# Minibinder substitutions against a bacterial fasciclin domain

The target is a bacterial fasciclin domain-containing protein.

Target sequence: MKNFLSRTTGMLTSLAFTAAGLALAGCDSDSNDDSVGTVYEVAQDNGFGTLVAAIDAAGLRPALEADGPFTVFAPTDAAFAALPAGTVESLLLPENKSTLTDILTYHVVSGRVAATQVVTLTSATTLQGQNVTIEVVDGSVFINGARVTTVDVEADNGIIHVIDAVLLPAS

Starting binder sequence: DDDDDDDADVAEFKAEVKQLKKEARENGLPEEEVQKRMLEIKRKLFKKVAAKADRKEKRKAKKG

Predicted structure:
């Protein structure tokens, strides 16, 4: 077939039933069978070990595996390491679980808020209840001054935006 | 599975979301109102799940 370009690009996508029975029939099942995982699992797969440990300590995995959708501002392990020494370890203690929950839910916004939407906002209300401030400077997005370094990391139940600092709700 | 307390909370969450979506369709709720109510439902889920995890942790600590 000579109309190659209009079909090759659409095939995997339109869910096509392309049905392509070969190994790649898979085009139509790639999205469905090869789900990327929940925001929790995607964070695991992308090496957010401290964030995942915090979620586990707070017991929030089942909530983050719910259908959502959720938008998660995921601090890197380096972002957590920038906190004063002992801060993460203290938050993981059972007596600080409610504080840890507040911090984690401060990183979560309801809905799938893609980067294209985030840049139109000046604030967003988190699941913790307080807002984060959103600023766009020279095409870079800042959440409470934390820089968004990677956007639109898709998950089955949401989107992850990677940030370089931990967001802390006001007391 | 009998130990799926978190599944019950998730099932309640799903039901609340479904009901909200139904009300939004039937009553023509603005998207902002839907998002506000959705936020509240999601906060409720997280609070319930965190509270159950805290109880499970305390039980393990006593037995360990």
């Amino acid at each position: 077939m000579k109309n190659f370009l209009s079909r090759t690009t659409g095939m995997l996508t339109s869910l096509a039933f392309t049905a392509a029975g070969l190994a790649l029939a898979g085009c139509d099942s790639d999205s469905n069978d090869d789900s990327v995982g929940t925001v929790y699992e995607v964070a695991q797969d992308n090496g957010f070990g401290t964030l995942v440990a915090a979620i586990d300590a707070a017991g929030l995995r089942p909530a983050l595996e719910a259908d959502g959708p959720f938008t998660v501002f995921a601090p890197t392990d380096a972002a957590f390491a920038a906190l004063p020494a002992g801060t993460v370890e203290s938050l993981l203690l059972p007596e600080n679980k409610s504080t840890l929950t507040d911090i984690l839910t401060y990183h979560v916004v309801s809905g799938r808020v893609a980067a294209t939407q985030v840049v139109t906002l000046t604030s967003a209300t988190t699941l913790q209840g307080q807002n984060v401030t959103i600023e766009v400077v020279d095409g870079s997005v800042f959440i409470n001054g934390a820089r968004v370094t990677t956007v639109d990391v898709e998950a089955d139940n949401g989107i992850i935006h990677v940030i370089d600092a931990v967001l802390l709700p006001a007391s | 599975d009998d130990d799926d307390d978190d599944d019950a909370d998730v099932a309640e969450f799903k039901a609340e979301v479904k009901q909200l979506k139904k009300e939004a369709r039937e009553n023509g709720l603005p998207e902002e109102e839907v998002q506000k109510r959705m936020l509240e439902i999601k906060r409720k889920l997280f609070k319930k799940v965190a509270a159950k995890a805290d109880r499970k942790e305390k039980r393990k600590a006593k037995k360990g």

Every structure and outcome here is a computed prediction, with no experimental measurement behind it.

## The second helix and the surface around target Ala63 and Phe70

Round 1 changes valine 49 to lysine and alanine 50 to isoleucine in the binder's second helix. Val49 rests on target Pro62 and Ala63, while Ala50 grazes target Ala58, Leu60 and Thr101. The predicted verdict: strongly destabilizing for binding. No reliable pose emerges. A charge on this nonpolar patch or crowding at position 50 could be responsible, and the starting design remains the incumbent.

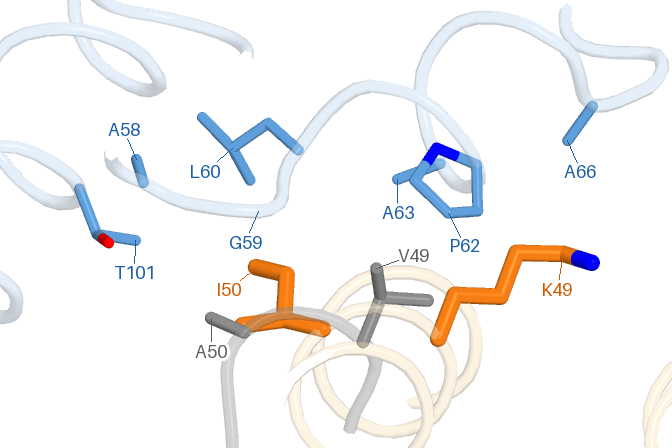
Valine 49 to lysine and alanine 50 to isoleucine near target Leu60, Pro62 and Ala63, with old side chains gray, new ones orange and target residues blue. In every panel, a dashed line is a polar contact in that particular model; the text goes by what most predictions agree on, which may be fewer bonds.

Round 2 changes lysine 14 to tyrosine and phenylalanine 46 to tryptophan. Binder Lys14 only brushes target Asp67, whereas Phe46 sits among target Leu60, Ala63, Leu64, Phe70, Thr105 and Leu127. According to the prediction, this variant binds far worse than the incumbent, which stays. The binder cannot be placed with confidence. Tryptophan's double ring may be too large for this hydrophobic pocket, though the tyrosine could also contribute.

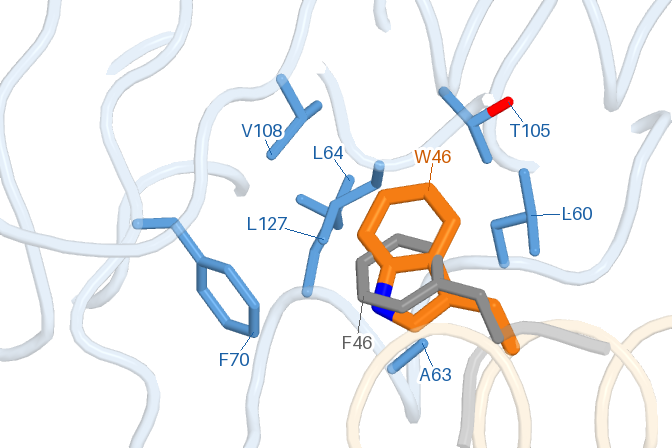
Phenylalanine 46 to tryptophan among target Leu60, Leu64, Phe70 and Leu127.

Round 3 changes leucine 39 to tyrosine and lysine 42 to histidine. Binder Leu39 lies against target Ser110, Thr125 and Leu127. Binder Lys42 touches target Gly68, Phe70, Ser110 and Leu127, and hydrogen-bonds to Ser110 and the Pro69 backbone. Following these substitutions, the target is expected to be bound better than by the incumbent, and both carry forward.

Tyr39 keeps the leucine's contacts and adds a hydrogen bond to the backbone of target Thr126. His42 keeps the lysine's packing and Ser110 bond, but its backbone partner becomes target Asp67. Farther along, binder Ala53 and Glu57 reach target Lys97 and Pro94 respectively, while binder Arg43 loses its packing against target Leu127, and Phe46 against target Leu60. Rings that both pack and hydrogen-bond plausibly suit this partly polar surface, but neither substitution is tested alone.

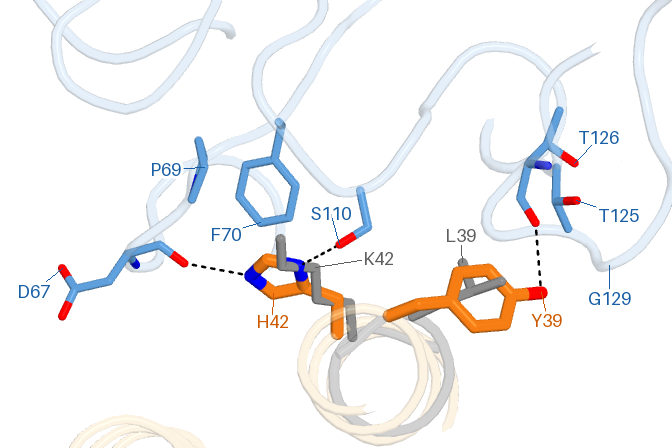
Lysine 42 to histidine and leucine 39 to tyrosine beside target Asp67, Phe70, Ser110 and Thr126.

Round 4 changes histidine 42 to tyrosine, phenylalanine 46 to tyrosine and valine 49 to threonine. In the incumbent, His42 bonds to target Asp67 and Ser110, Phe46 fills the hydrophobic pocket, and Val49 covers target Pro62 and Ala63. The computed verdict: strongly destabilizing for binding, so nothing is kept. No dependable pose is found. Each substitution adds a hydroxyl, which is costly to bury without a partner, and that may matter at positions 46 and 49.

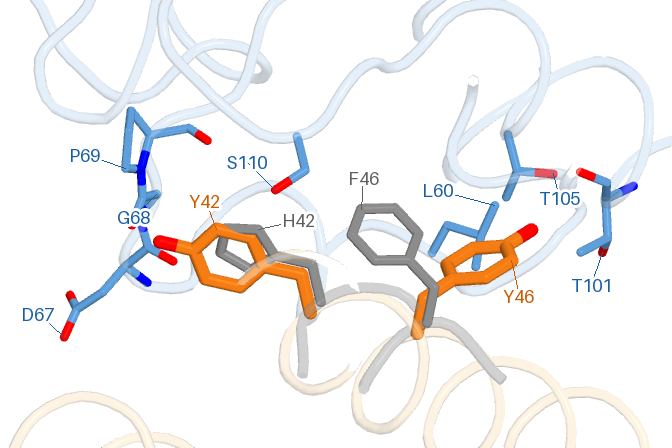
Histidine 42 to tyrosine and phenylalanine 46 to tyrosine, laid onto the earlier design's pose near target Leu60, Asp67, Thr105 and Ser110.

## Both helices and the loop around target Asp67

Round 5 changes phenylalanine 13 to valine, arginine 43 to glutamate, leucine 45 to phenylalanine and valine 49 to isoleucine. Binder Phe13 touches target Ala66 and Asp67, and Arg43 bonds to the target's Gln128 backbone. Binder Leu45 and Val49 share target Ala63, with Val49 also on Pro62. The prediction has this variant binding worse than the incumbent, and it is dropped.

Val13 now only skims its partners, and Glu43 loses the backbone bond. Phe45 covers target Ala63 and Ala66, Ile49 meets target Leu60 and Ala63, and binder Val10 and Lys14 gain contacts with the loop. The losses may outweigh these gains, since glutamate cannot replace arginine as a donor to backbone carbonyls.

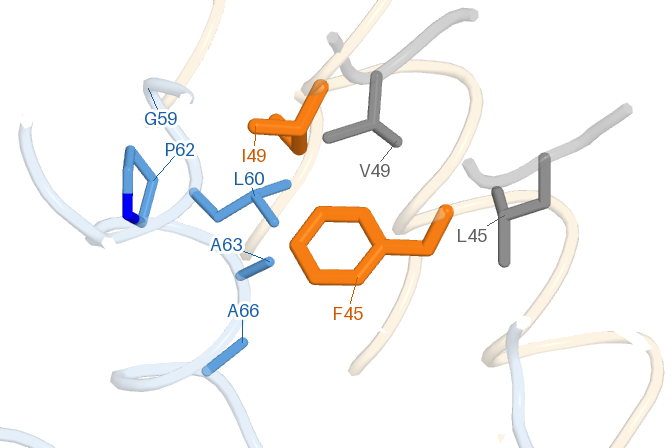
Valine 49 to isoleucine and leucine 45 to phenylalanine near target Leu60, Pro62, Ala63 and Ala66.

Round 6 changes only phenylalanine 13 to histidine, where the binder's first helix leans on target Ala66 and Asp67. With this substitution, the target is predicted to be bound better than by the incumbent, and His13 is adopted. It packs against target Asp67 and hydrogen-bonds to that residue's backbone, which phenylalanine's ring cannot do. Binder Lys14 also settles against Asp67, and Arg43 gains a bond to the target's Leu127 backbone. Binder His42 trades its bonds to target Asp67 and Ser110 for one to the Pro69 backbone. The benefit may come from the polar ring itself or from this wider adjustment.

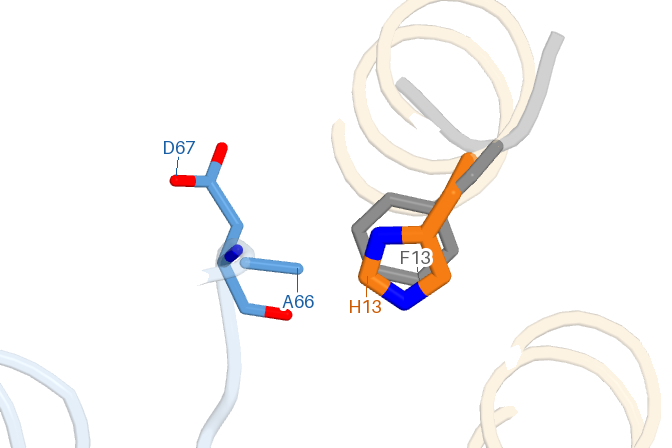
Phenylalanine 13 to histidine beside target Ala66 and Asp67.

Round 7 changes lysine 14 to arginine, lysine 52 to asparagine and lysine 63 to glutamine in the binder. Lys14 lies against target Asp67, and the other two have no lasting contact. The modelled verdict: strongly stabilizing for binding, and all three carry forward. Arg14 keeps the packing and adds a salt bridge with target Asp67, while binder Asp6 comes to rest on target Pro62. Binder Asn52 and Gln63 remain unengaged. Arginine's flat guanidinium group pairs well with a carboxylate, so the bridge is a likely explanation, although this round does not isolate it.

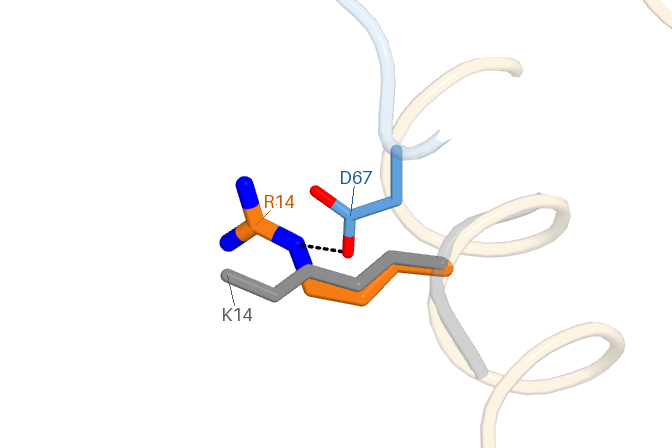
Lysine 14 to arginine beside target Asp67, with the old binder laid onto the new pose.

Round 8 changes valine 17 to tyrosine and arginine 43 to tyrosine. Binder Val17 grazes target Asp67 and Gly68, and Arg43 bonds to the backbones of target Leu127 and Gln128. According to the prediction, the variant binds far worse than the incumbent, and it is set aside. Tyr17 meets target Pro69, and Tyr43 lies on target Leu127 without either hydrogen bond. Binder His42 swaps its bond to target Pro69 for one to Ser110, and binder Met38 and Ala53 pick up contacts. Extra packing apparently fails to replace the lost backbone bonds, though bulk at position 17 may also disturb the fit.

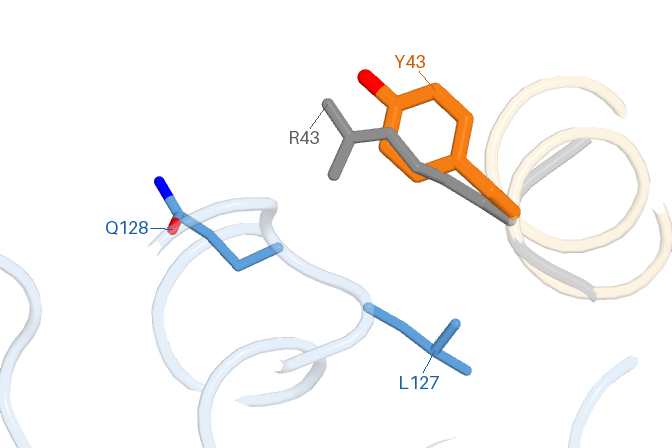
Arginine 43 to tyrosine beside target Leu127 and Gln128, with the old binder laid onto the new pose.

## Along the second helix toward target Lys97

Round 9 changes the binder's aspartate 4 to alanine, valine 49 to isoleucine, aspartate 54 to glutamate and glycine 64 to glutamine. Val49 by now touches target Leu60, Pro62 and Ala63, Asp54 just reaches target Lys97, and the other two have no steady partner. After these substitutions, the target is expected to be bound better than by the incumbent, and all four are kept.

Ile49 covers the same patch as valine, and binder Ala4 and Gln64 stay free. Glu54 packs against target Lys97 and hydrogen-bonds to the Ser98 backbone. Glutamate's longer reach and isoleucine's extra nonpolar surface may both help. Their shares are unknown, and Ile49 also appears in the variant dropped in round 5.

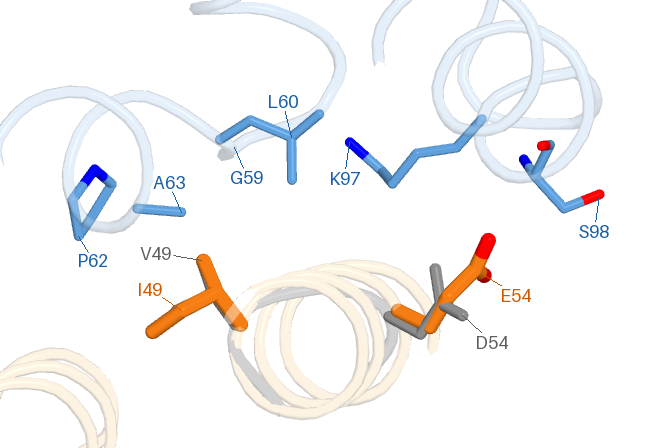
Valine 49 to isoleucine and aspartate 54 to glutamate with target Leu60, Pro62, Ala63, Lys97 and Ser98.

Round 10 changes histidine 42 to phenylalanine, arginine 43 to glutamate, alanine 53 to isoleucine and glutamate 57 to aspartate. Binder His42 and Arg43 bond to the target backbone at Pro69, Leu127 and Gln128. Ala53 brushes target Ala58, Gly59 and Lys97, while Glu57 touches target Pro94 and forms a salt bridge with Lys97. The predicted verdict: strongly destabilizing for binding, so the incumbent stands. With no trustworthy pose, the cause is uncertain. Losing the hydrogen-bond donors at 42 and 43 is one candidate, and shortening the acid at 57 is another.

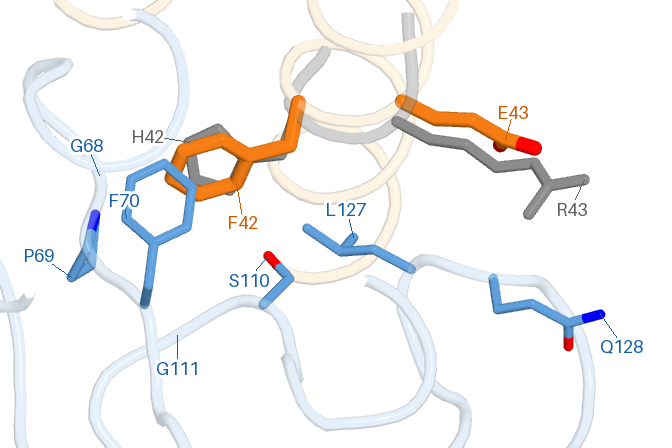
Histidine 42 to phenylalanine and arginine 43 to glutamate, laid onto the earlier design's pose near target Pro69, Ser110, Leu127 and Gln128.

## The first helix beside target Gly68 and Pro62

Round 11 changes valine 17 to glutamine, at a binder position that lightly touches target Gly68. The prediction has the variant binding about as well as the incumbent, so valine stays. Gln17 forms a hydrogen bond to the Gly68 backbone. At the rim of an interface, such a bond may do little more than replace one with water.

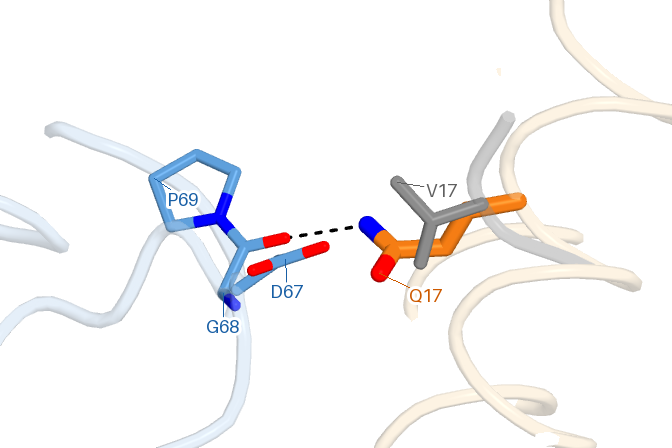
Valine 17 to glutamine near target Asp67, Gly68 and Pro69.

Round 12 changes aspartate 6 to tyrosine, where the binder rests on target Pro62. Following this substitution, the target is predicted to be bound worse than by the incumbent, and Asp6 stays. Tyr6 still touches Pro62, while distant binder Glu54 loses its packing against target Lys97. The local contacts do not explain the decline.

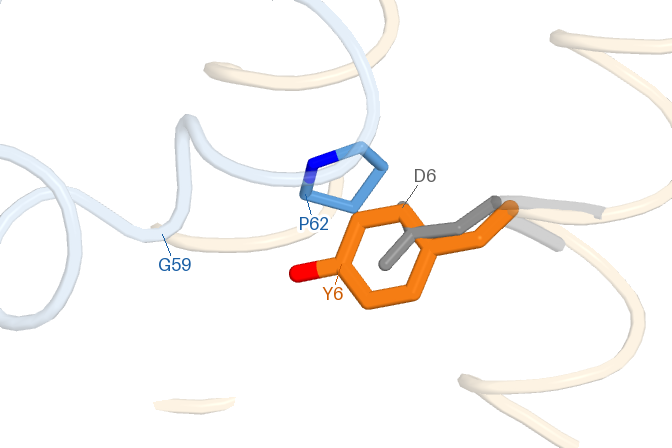
Aspartate 6 to tyrosine near target Gly59 and Pro62.

## Helix surfaces flanking the interface

Round 13 changes the binder's lysine 47 to methionine, at a site with no steady target contact. The computed verdict: about neutral for binding, and the incumbent is retained. Met47 finds no partner either, despite being next to Phe46 in the sequence, presumably because the helix turns it away from the pocket.

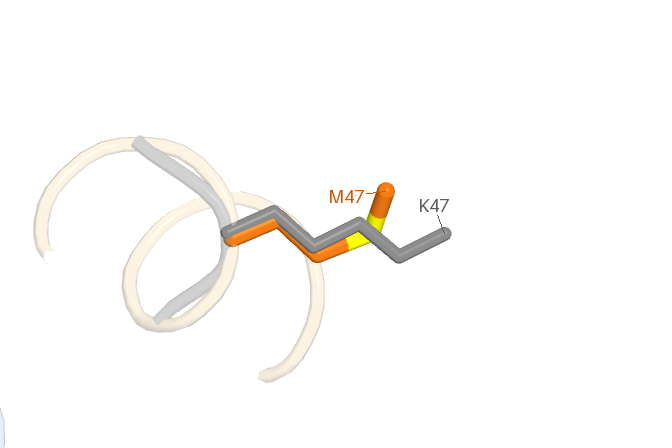
Lysine 47 to methionine, with no target residue close enough to draw.

Round 14 changes alanine 51 to glutamate, another binder position without a lasting partner. According to the prediction, this variant binds much like the incumbent, and it is not kept. Glu51 also stays clear of the target, so its charge probably remains in water.

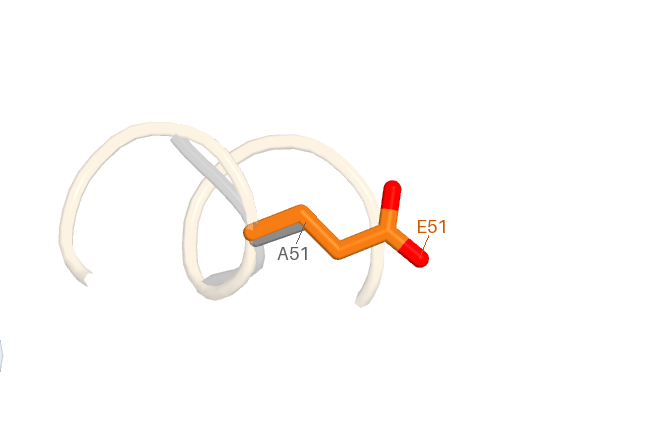
Alanine 51 to glutamate, with no target residue in drawing range.

Round 15 changes aspartate 7 to glutamate. Binder Asp7 makes no consistent contact with the target. With this substitution, the target is expected to be bound about as well as by the incumbent, which stays. Glu7 keeps the charge, and its extra length appears to bring nothing within reach.

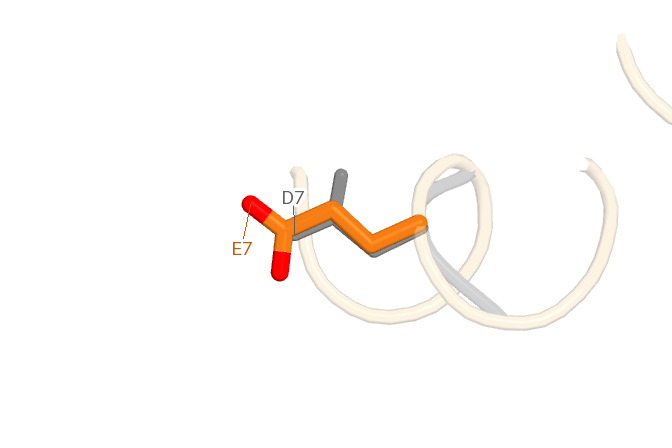
Aspartate 7 to glutamate, with no target residue near enough to show.

Round 16 changes lysine 36 to arginine and lysine 58 to arginine. Neither binder lysine engages the target steadily. The modelled verdict: roughly neutral for binding, and neither is adopted. The arginines gain no contacts, which suggests that this exchange needs a partner such as the aspartate facing binder Arg14.

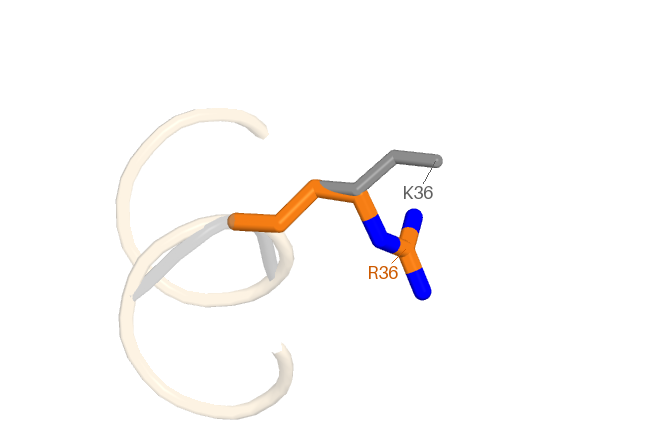
Lysine 36 to arginine, with the old binder laid onto the new pose and no target residue close enough to draw.

Round 17 changes aspartate 5 to glycine and valine 17 to glutamine. Binder Asp5 has no regular contact, and Val17 skims target Gly68. The variant is predicted to bind much as the incumbent does, and it is not carried forward. Gly5 stays free, while Gln17 again bonds to the Gly68 backbone without evident benefit, perhaps because water serves equally well.

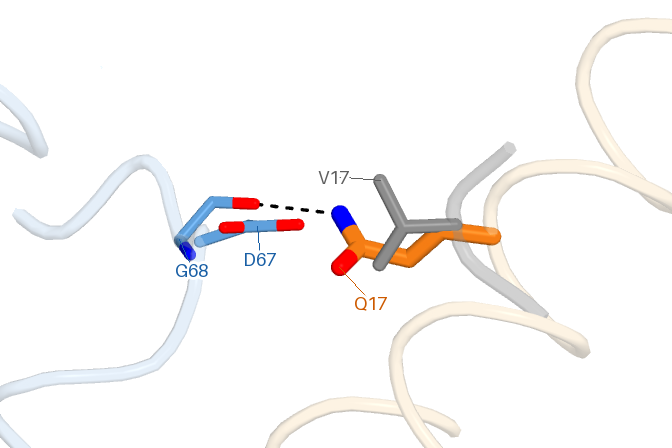
Valine 17 to glutamine beside target Asp67 and Gly68.

## The whole interface

The best design overall comes from round 9 and includes the substitutions of rounds 3, 6 and 7. It is predicted to bind far better than the starting design, with a confidently modelled interface.

Final binder sequence: DDDADDDADVAEHRAEVKQLKKEARENGLPEEEVQKRMYEIHRKLFKKIAANAERKEKRKAKQQ

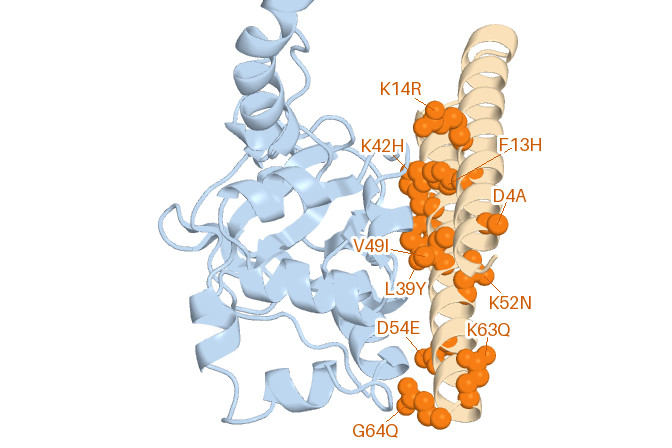
The final complex, with the target pale blue, the binder pale orange and side chains that differ from the start as orange spheres.

The predictions favor a nonpolar center on the binder's second helix. Phe46 sits among target Ala63, Leu64, Phe70, Thr105 and Leu127, with aliphatic Leu45 and Ile49 beside it around target Ala63.

Around that center, they favor side chains that hydrogen-bond to the target's backbone: binder Tyr39 to Thr126, His42 to Pro69, Arg43 to Leu127 and Gln128, and Glu54 to Ser98. Histidine is preferred to phenylalanine at binder position 13, although its bond from round 6 is not among the final contacts. Complementary charges complete the interface, with binder Arg14 on target Asp67 and binder Glu57 on target Lys97.

The predictions disfavor tyrosine at binder position 6. They also disfavor variants with larger rings at 46, polar or charged residues at 49, phenylalanine or tyrosine at 42, or glutamate or tyrosine at 43, though each of these is tested only alongside other substitutions. An extra rim bond at 17, or changes confined to positions away from the target, leave predicted binding about the same.